Client: The target is a transcriptional regulator from Nitrospira, possibly just one domain: MEPIIPRDVGLFILKRIDSIAQLEAVLLLRQSPDTWWECKEVADRLYIPEKNCAPILAGLCGQGLLVCVNEQTKPVYRYRPDTGDLREMVDRLAYYYSKHLVPVSNLVHAKARTRIEGFARAFDLTSEE
The starting nanobody is: QVQLQESGGGLVQAGGSLRLSCKASGITDSILFTTWYRQAPGKERELVALILVDGDTNTVDSVKGRFTISRDNVQNTVYLEMNNLKPEDTAVYYCNAYSLSTAAPYWGQGTQVTVSS

Consultant: All structures and binding outcomes here are computed predictions, not laboratory measurements.

Client: Numbering each chain sequentially, which direction does binding move with the nanobody replacement S101N?

Consultant: Upward, in the prediction. In CDR3, Ser101 touches the target's Met1, while the longer Asn101 also reaches Pro3. Elsewhere a backbone hydrogen bond disappears, but new packing on target Phe119, Ala122 and Phe123 may outweigh that. This mutant becomes the parent, the design that replacements build on and are compared with.

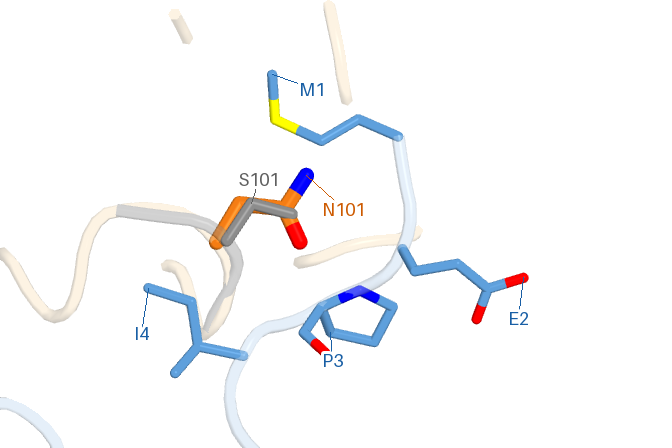
S101N near target Met1 and Pro3, with the old side chain gray, the new one orange and target residues blue. The close-ups each come from a single predicted structure, whose polar contacts are dashed; the text counts only contacts that most of the models share.

Client: Would you expect S30D to help the binder engage?

Consultant: No, it should hinder engagement. In CDR1, Ser30 has no stable partner. Asp30 meets target Pro3, but the binder loses contact with target Gly118, Ala122 and Phe123, apparently a poor trade.

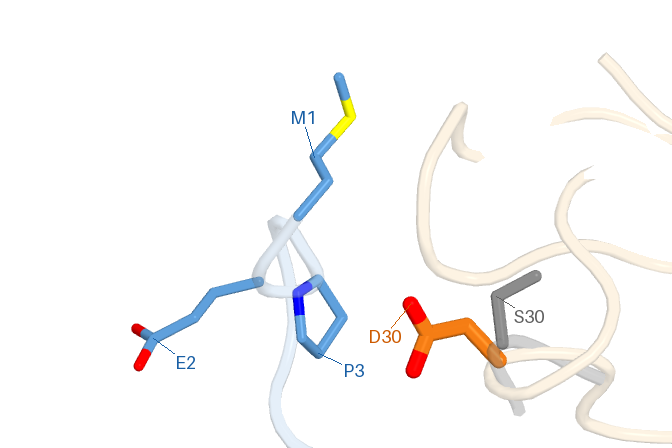
S30D beside target Met1, Glu2 and Pro3.

Client: Claim: the N58R mutant binds better than the parent. Agree or disagree?

Consultant: Disagree; it is predicted to bind worse. In CDR2, Asn58 hydrogen-bonds to the target backbone at Arg121, Ala122 and Asp124. The longer arginine reaches target Phe123 and Thr126 instead, and its bond to Thr126 may not compensate.

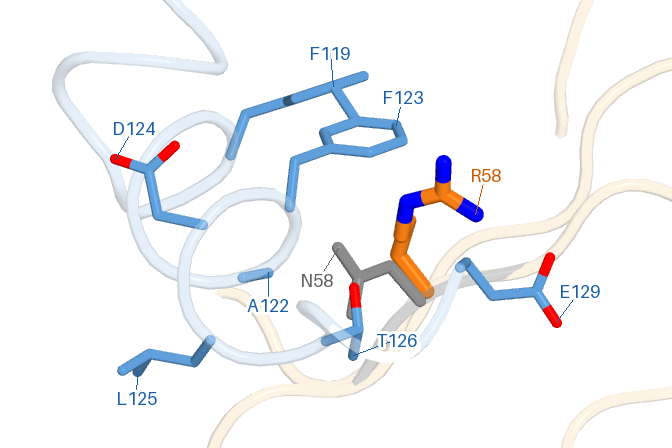
N58R with target Ala122, Phe123, Asp124 and Thr126.

Client: Do D29V, L32M and Y98H together compromise recognition?

Consultant: Yes, predicted recognition suffers severely. In the parent, Asp29 bonds through its backbone to target Arg7, while binder Leu32 and Tyr98 rest against the target's helices. The mutant cannot be placed reliably, and no single replacement can be blamed.

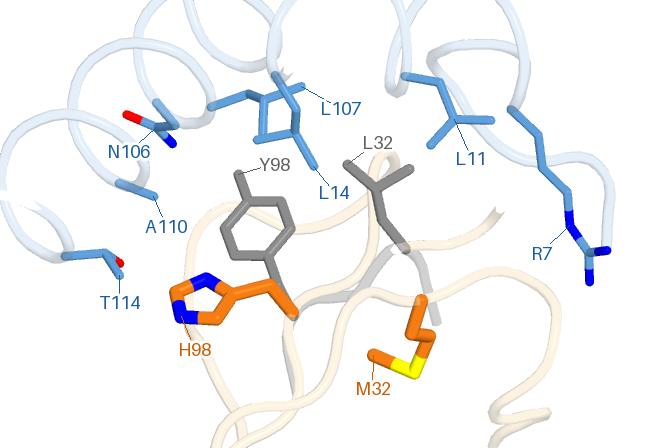
Y98H and L32M overlaid on the parent's pose, near target Leu11, Leu14 and Leu107.

Client: Which way does binding go with L52P?

Consultant: Downward, as modelled. In CDR2, Leu52 spans target Leu11, Leu14, Phe123 and Leu125. The compact proline keeps only Leu14, probably leaving hydrophobic surface uncovered.

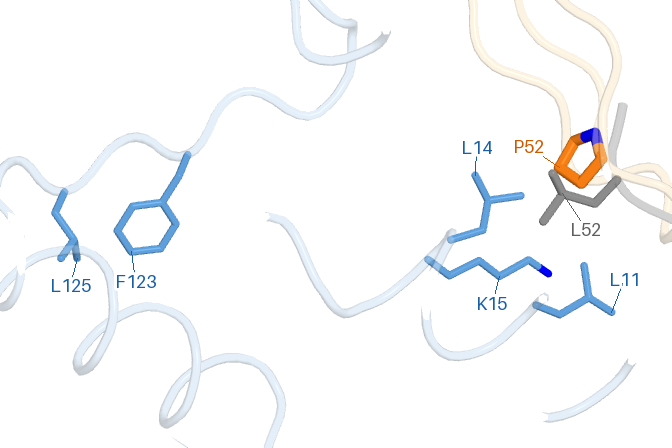
L52P among target Leu11, Leu14, Phe123 and Leu125.

Client: Should L32H help engagement?

Consultant: No, it is expected to hinder it greatly. In CDR1, Leu32 nestles among target Gly10, Leu11, Leu14 and Leu107. Histidine keeps those neighbours and adds hydrogen bonds to the target backbone, but burying a polar ring among leucines likely costs more than the bonds return.

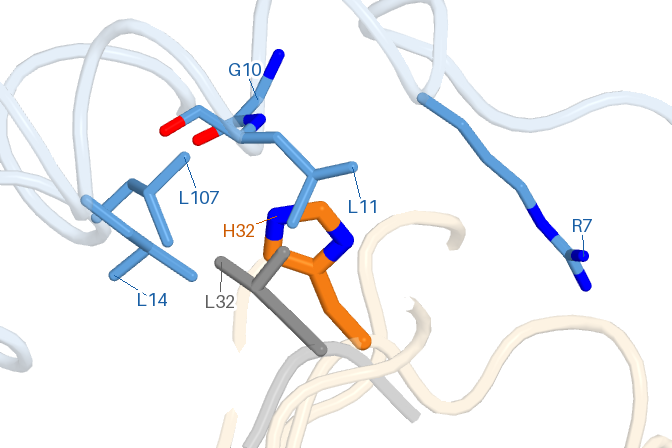
L32H with target Gly10, Leu11, Leu14 and Leu107.

Client: Claim: L32T with D56I beats the parent. Agree?

Consultant: Disagree; computed binding is far worse, with no dependable pose. Threonine probably underfills the space of binder Leu32, and isoleucine cannot form the salt bridge from binder Asp56 to target Lys15. Either or both could be responsible.

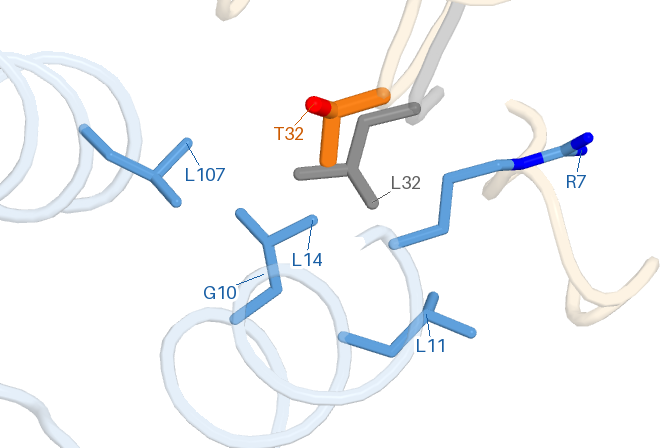
L32T near target Leu11, Leu14 and Leu107.

Client: Does F33G compromise recognition?

Consultant: Yes, badly, by prediction. The ring of Phe33 in CDR1 lies against target Leu14 and Phe123. Glycine holds neither and the binder shifts, suggesting that the ring braces the interface.

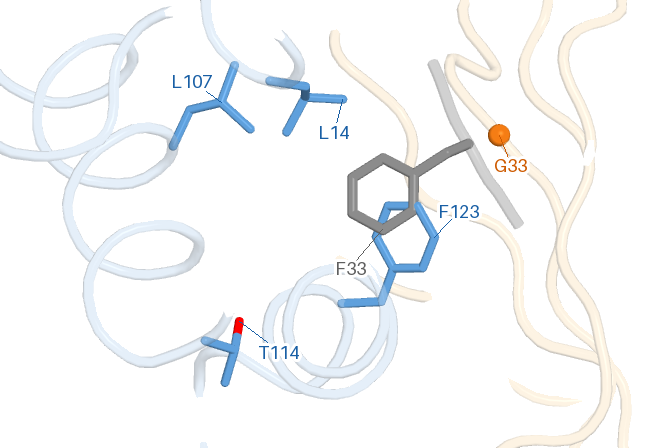
F33G with target Leu14 and Phe123.

Client: Where does L100F take binding?

Consultant: Downward, in the model. In CDR3, Leu100 contacts target Ile5 and Arg7. Phenylalanine contacts target Pro3 and Arg7 and pairs backbones with Ile5, but the pose moves and binder Asp29 loses its bond to target Arg7. The ring may be too bulky.

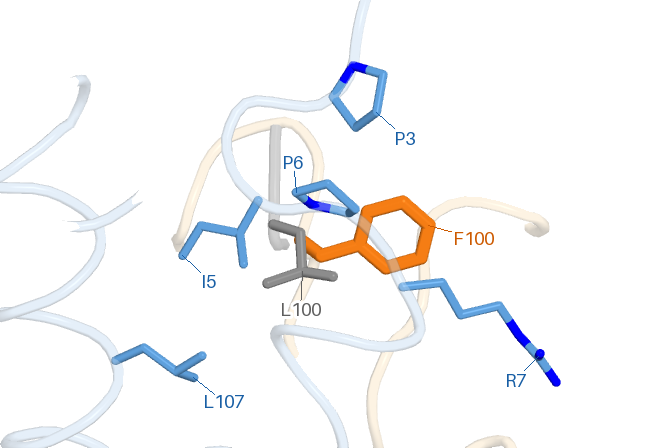
L100F beside target Pro3, Ile5 and Arg7.

Client: Would you expect D56E plus L100I to help?

Consultant: No, they should hinder engagement considerably. Binder Glu56 retains the salt bridge to target Lys15 but leaves Leu125, while binder Ile100 retains target Ile5 but leaves Arg7. The pose shifts too. Shape seems to matter even when chemistry is conserved, though the two effects cannot be separated.

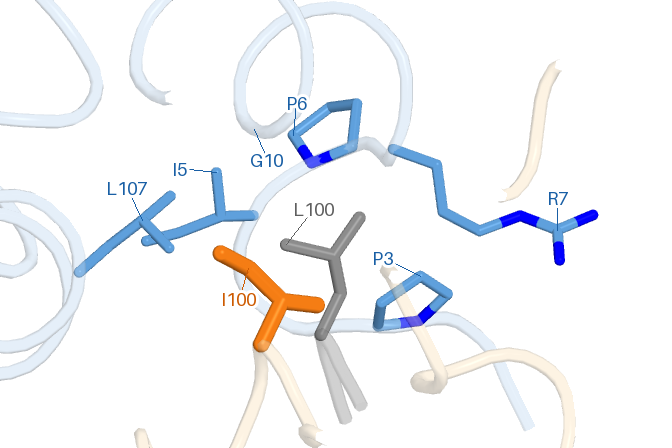
L100I near target Ile5 and Arg7.

Client: Claim: L52F with D54A makes a better binder. Agree or disagree?

Consultant: Disagree; it is predicted to be much worse, and its placement is uncertain. Alanine removes the salt bridge from binder Asp54 to target Lys15, and phenylalanine might crowd target Leu11 and Leu14, where binder Leu52 fits.

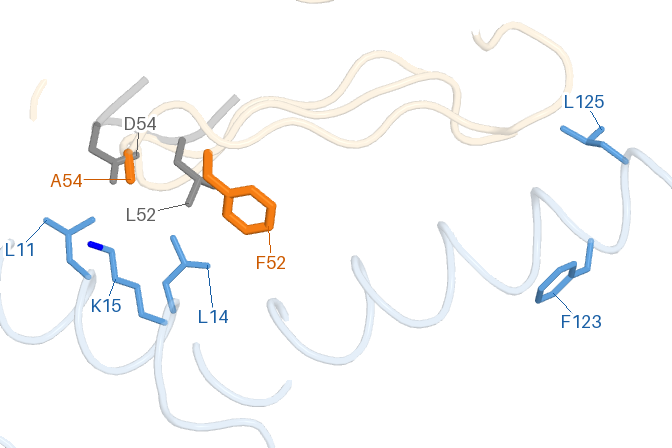
L52F and D54A with target Leu11, Leu14 and Lys15.

Client: Does L32Y impair recognition?

Consultant: Yes, modelled recognition falls steeply. Binder Tyr32 bonds to the target backbone at Ile5 and Pro6 but gives up leucine's contacts with target Leu11 and Leu107. As with histidine, hydrogen bonds seem a poor substitute for hydrophobic fit.

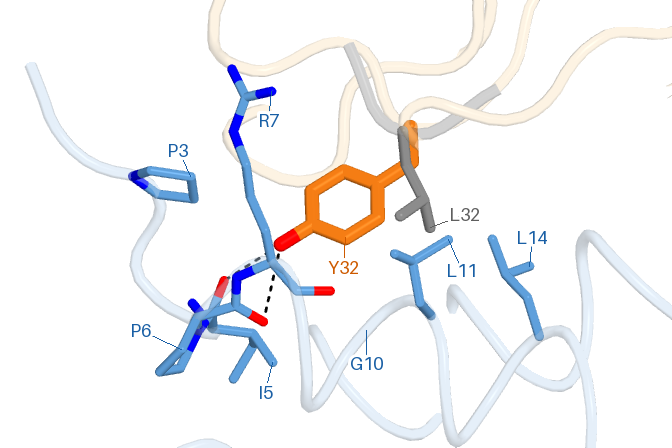
L32Y among target Ile5, Pro6, Leu11 and Leu14.

Client: Which direction does binding move with S30D, Y98F and P105S together?

Consultant: Upward, by prediction, making this the parent. In CDR3, Phe98 lacks tyrosine's hydrogen bond to the target's Leu107 backbone, yet still covers Leu107 and Ala110 and adds Asn106. At previously unengaged binder positions, Asp30 meets target Pro3 and Ser105 grazes target Ala110 and Arg113. Binder Leu100 also regains a backbone bond with target Ile4. Since S30D alone is unfavourable, the gain presumably involves one or both of its companions.

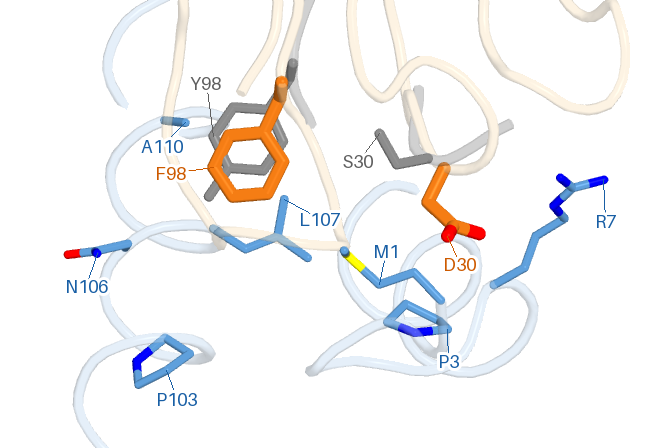
Y98F and S30D with target Pro3, Asn106, Leu107 and Ala110.

Client: Would you expect combining L52P and N58R to help?

Consultant: Yes, it should, and both carry forward into the new parent. Binder Pro52 keeps target Leu14 and exchanges Leu11 and Phe123 for Phe119. Binder Arg58 gives up asparagine's bond to the target backbone and lies against target Ile116 and Phe119. Each replacement is unfavourable alone in the previous parent, so they may cooperate around Phe119 or depend on the intervening changes.

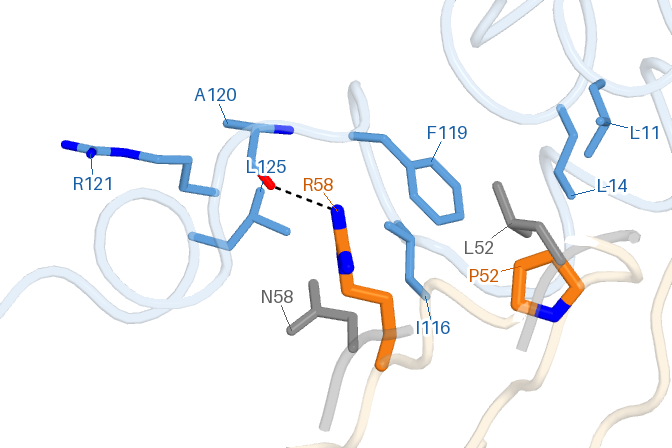
N58R and L52P near target Leu14, Ile116 and Phe119.

Client: Claim: F33W with R58D improves on this parent. Agree?

Consultant: Disagree; predicted binding is far weaker. Binder Trp33 adds target Leu107 and Lys111 to its contacts, but binder Asp58 loses target Ile116. The pose shifts, and binder Asp56 loses its salt bridge. The larger ring, the shorter acidic side chain or both may be responsible.

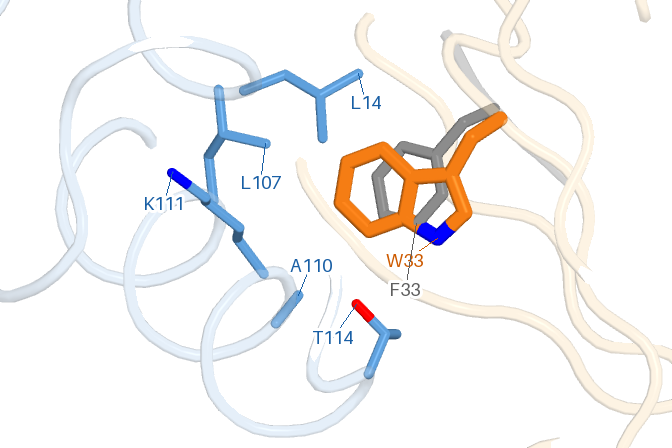
F33W with target Leu14, Leu107, Ala110 and Lys111.

Client: Do V53P, R58N and A103S compromise recognition?

Consultant: Yes, heavily, in the prediction. Binder Pro53 trades target Arg7 for Leu14, binder Asn58 finds no lasting partner, and binder Ser103 adds a bond to the target's Pro103 backbone. The nanobody moves and its Leu32 leaves target Gly10 and Leu11, a plausible cost that cannot be assigned to one replacement.

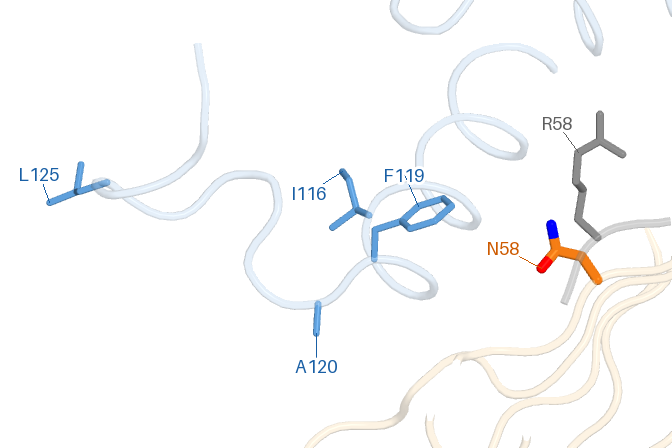
R58N beside target Ile116 and Phe119.

Client: Which way does F98G move binding?

Consultant: Sharply downward, as computed. Glycine loses the ring's contacts with target Asn106, Leu107 and Ala110, and in the altered pose binder Leu32 slips off target Leu11 and Leu107. The ring appears to anchor the nanobody.

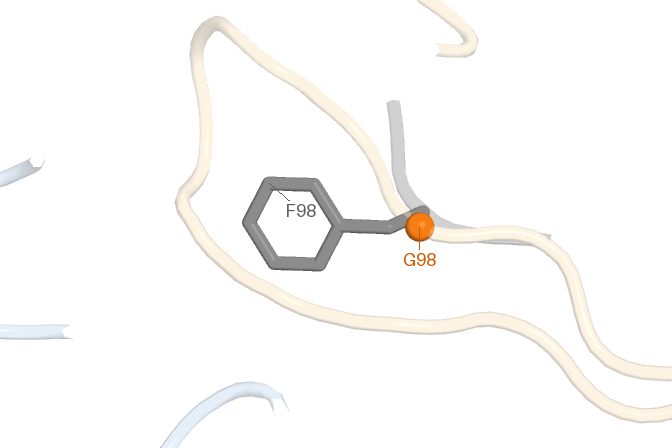
F98G, with the parent overlaid on the mutant's pose.

Client: Should D56Q with F98N help engagement?

Consultant: No, expect much poorer engagement, with no trustworthy pose. Glutamine removes a charge facing target Lys15, and asparagine replaces the ring over target Leu107 with a small polar group. Either loss could matter.

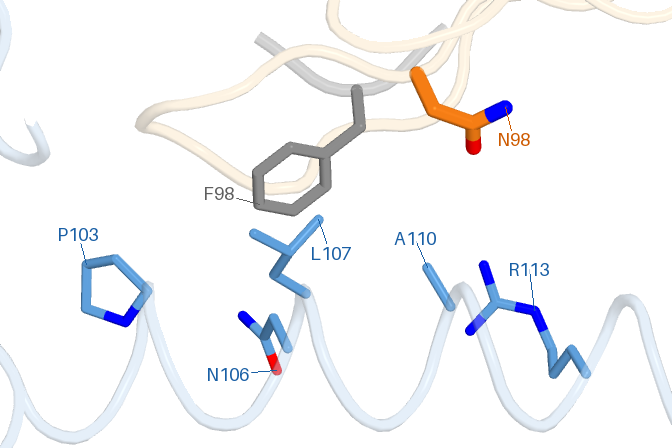
F98N near target Asn106, Leu107 and Ala110.

Client: Which design is best overall?

Consultant: The one carrying S30D, L52P, N58R, Y98F, S101N and P105S. It is predicted to bind far better than the start, with a confidently modelled interface: QVQLQESGGGLVQAGGSLRLSCKASGITDDILFTTWYRQAPGKERELVALIPVDGDTRTVDSVKGRFTISRDNVQNTVYLEMNNLKPEDTAVYYCNAFSLNTAASYWGQGTQVTVSS

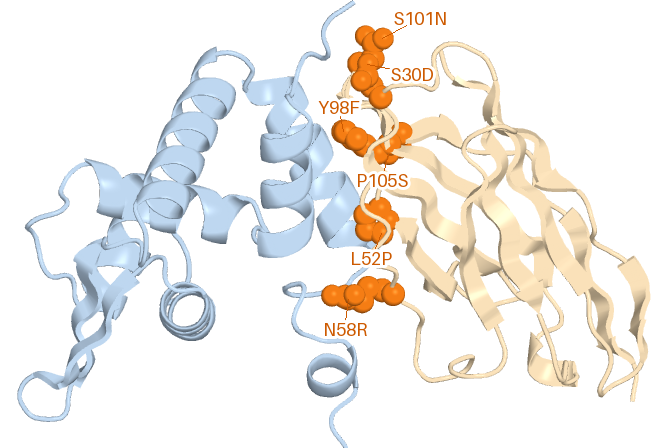
The final complex, with the target pale blue, the binder pale orange and side chains that differ from the start as orange spheres.

Client: What does this target want from a binder?

Consultant: The predictions favor closely fitting hydrophobic side chains against the target's Leu11, Leu14, Leu107 and Ala110. On the binder, that means leucine at 32, phenylalanine at 33 and an aromatic ring at 98, where tyrosine's hydroxyl seems dispensable.

Around that core, the favored design keeps Asp54 and Asp56 facing target Lys15, although neither is tested alone, and Leu100 along target Ile4, Ile5 and Arg7. Its Pro52 and Arg58 meet target Phe119 and are supported only as a pair in this background.

The predictions argue against polar or oversized side chains at binder position 32, glycine at 33 or 98, and phenylalanine at 100. Extra contacts or hydrogen bonds seem not to pay when they disturb the hydrophobic core.